Student: A serine in one of the target's strands hydrogen-bonds to the backbone of neighbouring binder loops. The target is a bacterial GIY-YIG domain-containing protein, and the binder is a nanobody.

The target sequence is: MAAKSKPAGKKDKSAPWMLYLLRCTDLSLYTGITNNLARRFQMHQNGKASRYTRTRRPVELCYSEICGSRAQALVRECAVKAYSREKKEKLILAPQHRPASPATARTPSF

The starting nanobody is: QVQLQESGGGLVQAGGSLRLSCAASGSVSSFNYAGWYRQAPGKQREFVAISLRRGTSYAGSVKGRFTISRDNAKNTVYLQMNSLEPEDTAVYYCNVLPRTSTYWGQGTQVTVSA

How do they meet?

Tutor: All structures and outcomes here are predicted, and none is measured. Numbering sequentially along each chain, that serine is target S64, gripped by binder N32 in CDR1 and R53 and R54 in CDR2. CDR3 lies against the target helix bearing A38, F41 and Q42.

Student: Does the binder change T56I raise, lower or preserve binding?

Tutor: It is predicted to raise it, and this becomes the working design. Threonine and isoleucine alike only graze target I66. A nonpolar side chain may suit that neighbour, but the contacts show no clear cause.

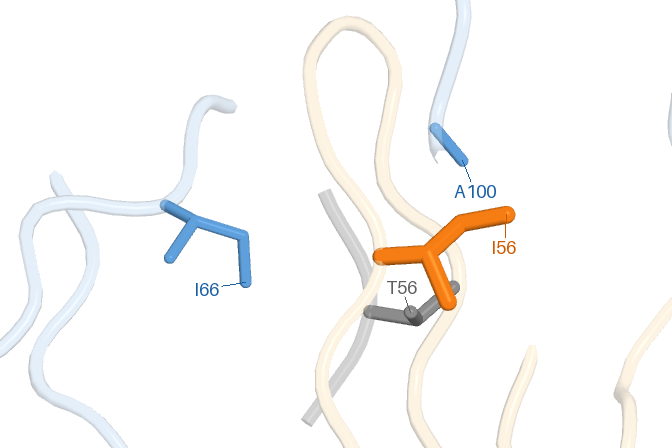
T56I is shown with the old side chain gray, the new one orange, and target I66 and A100 blue. Throughout, dashed lines are the polar contacts of just the one model drawn; the text goes by what most predictions agree on, which may be fewer bonds.

Student: Would T102H count as an affinity-maturing change?

Tutor: No, predicted affinity erodes sharply. Binder T102 rests on target A38 and hydrogen-bonds to Q42. Histidine keeps the packing but loses the bond, and the pose shifts, suggesting that a small hydroxyl fits this helix better than a ring.

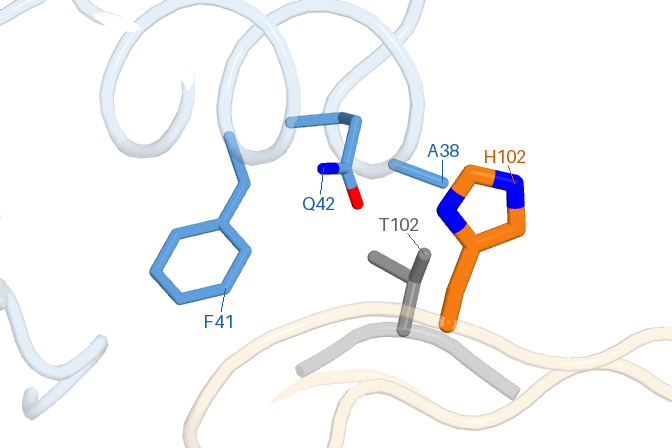
T102H appears beside target A38, F41 and Q42.

Student: How does N95Q compare with the working design?

Tutor: It probably matches it, so it isn't kept. The longer amide settles against target A38, which asparagine only brushes, but binder T102 loses its hydrogen bond to target Q42. Gain and loss may cancel.

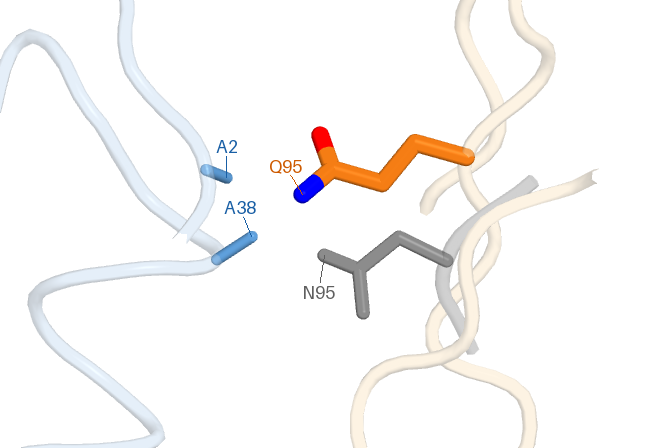
N95Q is drawn with target A2 and A38.

Student: How would R99Y alter the interaction?

Tutor: It is expected to weaken it. In the working design, binder R99 forms a salt bridge with target E60 and pairs backbones with target L61. Uncharged tyrosine makes neither bond and only skims the surface, which probably explains the drop.

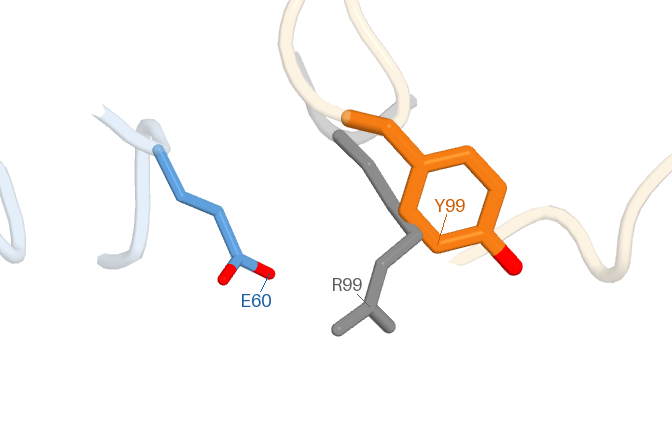
R99Y is shown near target E60.

Student: Does R54Y reduce binding?

Tutor: Yes, greatly, in the prediction. Tyrosine preserves the backbone bonds to target S64 and I66 and the contact with E65, but loses arginine's packing against target Y63. Farther off, binder R99 loses its salt bridge and binder E46 leaves target K13, so the damage may be partly indirect.

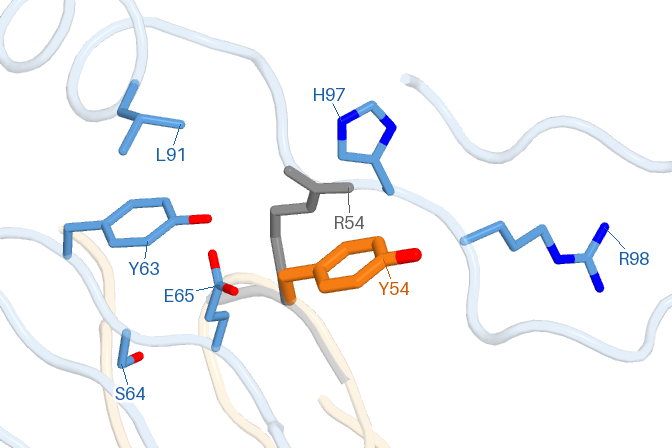
R54Y is pictured with target residues including Y63, S64 and E65.

Student: Is R53L a stronger binder than the working design, or a weaker one?

Tutor: A much weaker one, as modelled. Binder R53 hydrogen-bonds to the target backbone at C62, I92 and A94 and lies against Y63, S64 and Q96. Leucine's side chain cannot donate such bonds, and only the Y63 packing and a backbone bond to S64 survive.

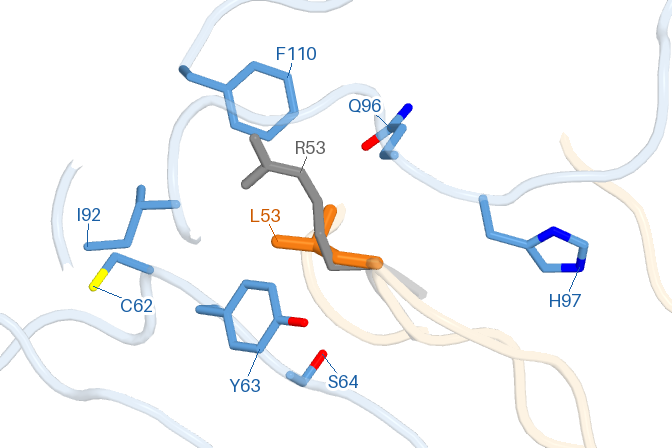
R53L is shown among target residues including C62, Y63, S64, I92 and Q96.

Student: Does R53V raise, lower or preserve binding?

Tutor: It raises predicted binding and joins T56I in the working design. Valine also gives up arginine's side-chain bonds, so they are dispensable. In a shifted pose, it stays against target Y63, S64 and Q96 and adds backbone pairing with S64. Being short and beta-branched, it may favor strand geometry where leucine does not.

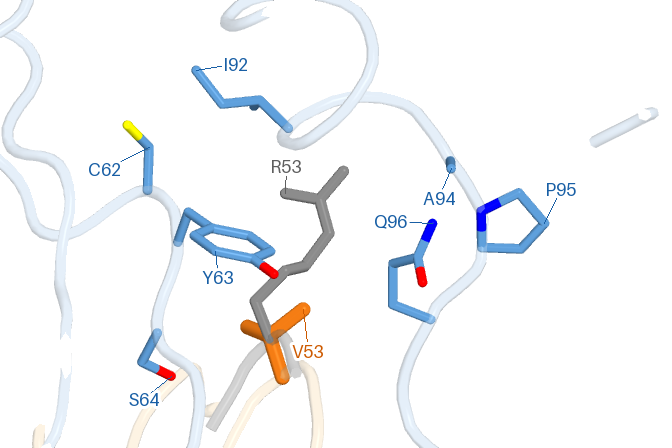
R53V is shown among target residues including Y63, S64 and Q96.

Student: Would N32Q mature affinity?

Tutor: No, computed affinity falls steeply. Binder N32 hydrogen-bonds to the backbone of target L61. Glutamine touches target L61 and C62 but misses that bond, and binder Y33 comes off target A38. Although binder R99 regains its backbone pairing, the longer amide may fit poorly here.

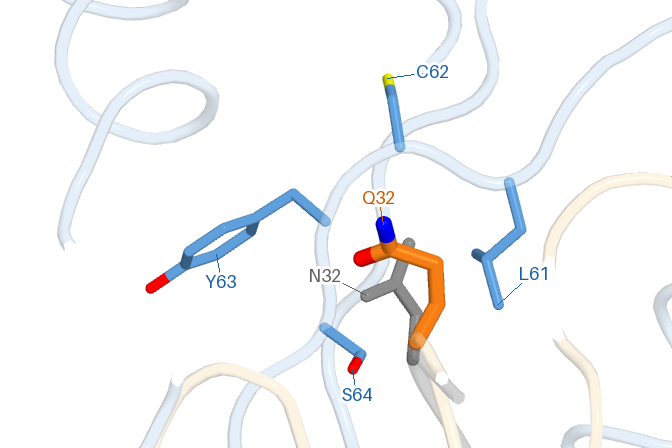
N32Q appears alongside target L61, C62, Y63 and S64.

Student: How does R54E fare against the working design?

Tutor: It probably underperforms badly, and no reliable pose emerges. Binder R54 sits near target R106, so reversing the charge might look helpful. But it also lies against target E65, which could repel a glutamate.

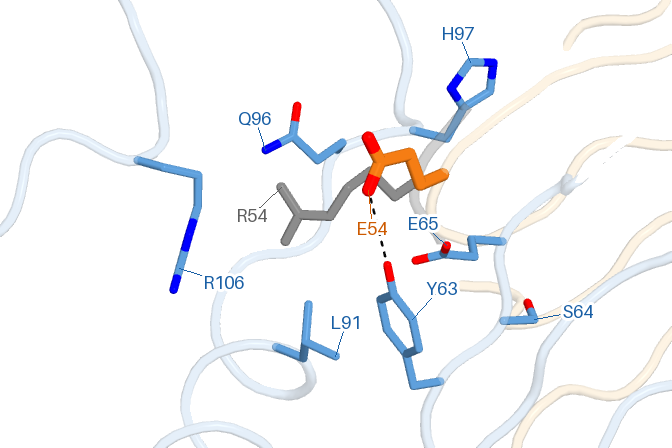
R54E is drawn with target residues including S64, E65 and R106.

Student: What would I50L+L52T+T100Q+S101T do to the interaction?

Tutor: It would weaken it severely, by the prediction, leaving the binder's placement uncertain. Beforehand, binder I50 and L52 cover target M18, with L52 also spanning target S64 to I66. Binder T100 bonds through its backbone to target Q45, while binder S101 makes little contact. Shrinking the nonpolar L52 is a plausible cost, but no single change can be blamed.

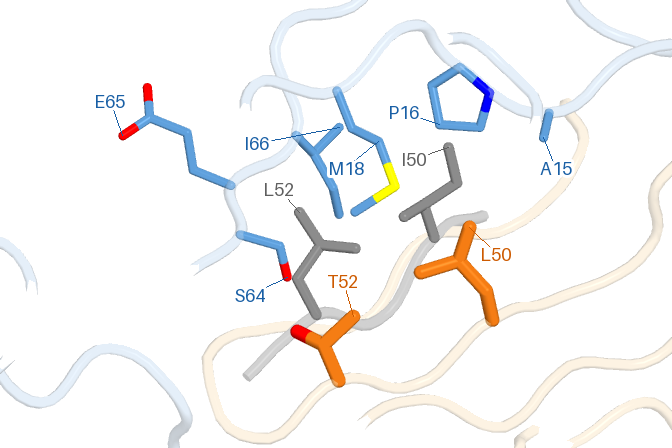
L52T and I50L are shown with target residues including M18, S64, E65 and I66.

Student: Does Y33M+I56F+S57G+P98F reduce binding?

Tutor: No, predicted binding increases, and all four enter the working design. Binder M33 keeps tyrosine's contact with target L37 but not A38. Binder F56 still only grazes target I66, binder G57 eases off target P16, and binder F98, like the proline, has no steady partner.

The gain may come from the shifted pose, in which binder E46 forms a salt bridge with target K13, binder G60 pairs backbones with target D12, and binder R99 leans on target E60. This design alone cannot apportion the credit.

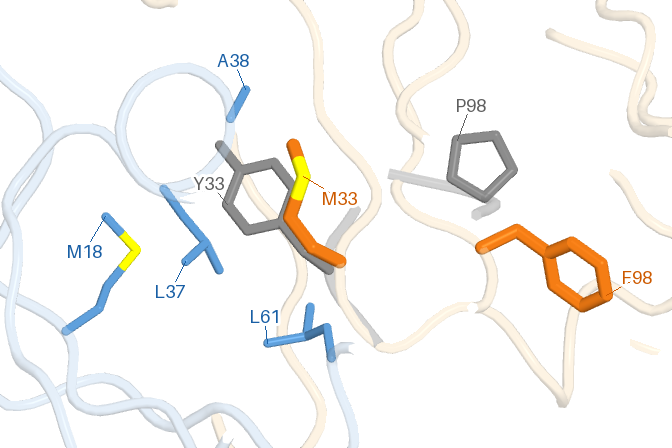
Y33M and P98F are pictured with target M18, L37, A38 and L61.

Student: Is R54T a stronger binder or a weaker one?

Tutor: A weaker one, as computed. Threonine touches target Y63 and E65 and bonds to the S64 backbone through its side chain, but arginine's backbone pairing with S64 and I66 disappears. Binder N32 and V53 also lose bonds to target S64, suggesting that the grip on the strand loosens.

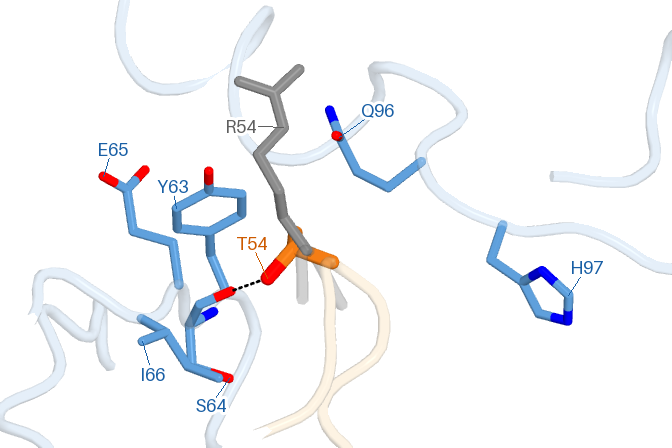
R54T appears with target residues including Y63, S64, E65 and I66.

Student: Does M33L+V53A+R99I+S101P raise, lower or preserve binding?

Tutor: It lowers predicted binding drastically, with no trustworthy pose. The changes replace binder side chains that meet target L37, Y63 and E60, and put a rigid proline where serine brushes target F41. Any of them could contribute.

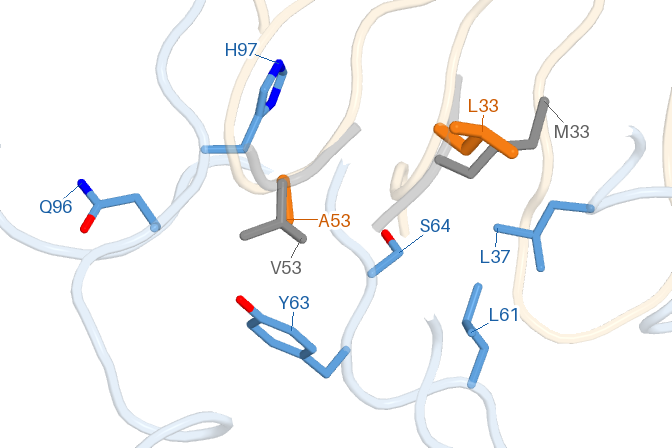
V53A and M33L are drawn with target residues including L37, Y63 and S64.

Student: Would G57S be affinity-maturing?

Tutor: No, it erodes expected affinity. Serine restores closer contact with target P16, yet the pose shifts and binder T100 leaves target P58. This reversal isolates one of the four changes adopted together, so glycine does help in this setting, perhaps by giving the loop room or flexibility.

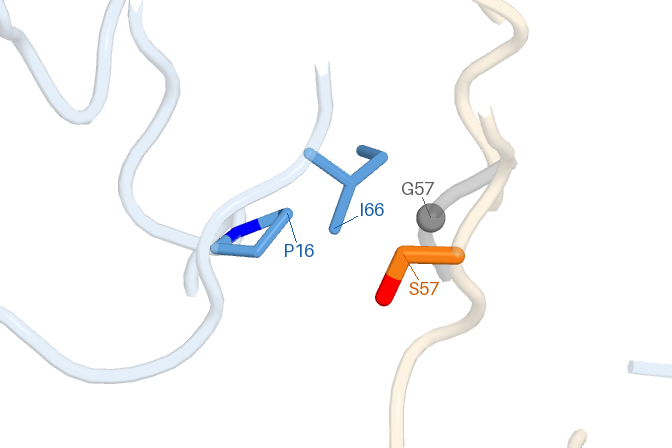
G57S is shown beside target P16 and I66.

Student: How does N32I measure up to the working design?

Tutor: It probably matches it, and asparagine stays. Isoleucine loses the hydrogen bond to target L61 but extends the packing from L61 and C62 to Y63. That nonpolar contact may repay the lost bond in a way glutamine does not.

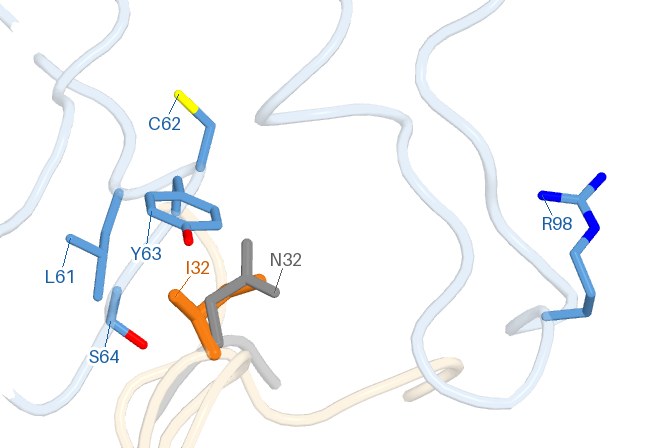
N32I is pictured with target L61, C62, Y63, S64 and R98.

Student: How would S29Y affect the interaction?

Tutor: Its predicted strength likely wouldn't change, so serine stays. Binder S29 touches target P99, whereas tyrosine finds no lasting contact, and binder T100 comes off target P58. Neither contact seems essential.

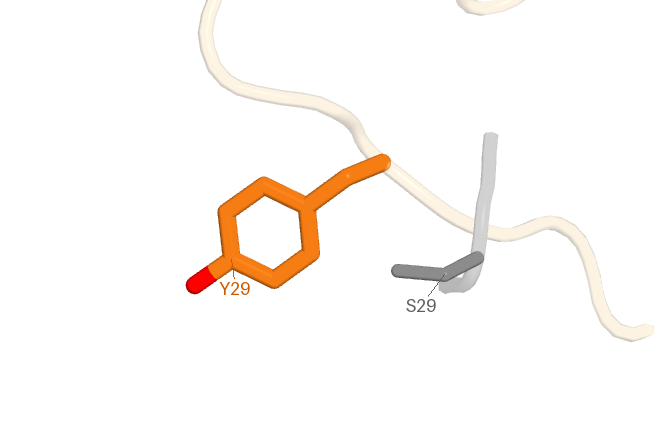
S29Y is shown with the old binder laid onto the new pose and no target residue near enough to draw.

Student: Which design is best overall?

Tutor: The one carrying Y33M+R53V+T56F+S57G+P98F. It is predicted to bind far better than the start, with a confidently modelled interface.

Its sequence is: QVQLQESGGGLVQAGGSLRLSCAASGSVSSFNMAGWYRQAPGKQREFVAISLVRGFGYAGSVKGRFTISRDNAKNTVYLQMNSLEPEDTAVYYCNVLFRTSTYWGQGTQVTVSA

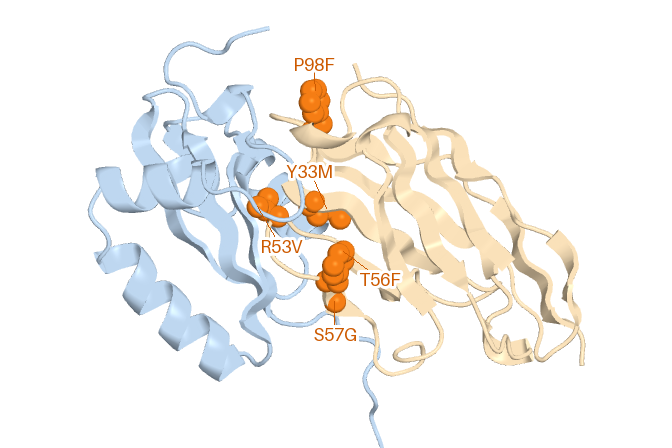
The final complex has the target in pale blue and the binder in pale orange, with side chains that differ from the start as orange spheres.

Student: What does this target want from a binder?

Tutor: The predictions favor CDR2 backbone pairing with target S64 and I66. That goes best with valine at binder position 53, ahead of arginine and especially leucine, and with arginine at 54, where tyrosine, glutamate and threonine all lose. Binder position 32 accepts a hydrogen-bonding asparagine or a well-packed isoleucine, and glycine beats serine at 57.

Around that core, the best model sets nonpolar side chains against the target: binder F47 on target P16, I50 and L52 on target M18, M33 on target L37, and L97 on target F41 and L61, though none is tested alone. The predictions also favor binder R99's positive charge beside target E60 and binder T102's small hydroxyl beside target Q42. They argue against tyrosine at binder position 99, histidine at 102 and glutamine at 32, and against trading away backbone pairing for extra side-chain contact.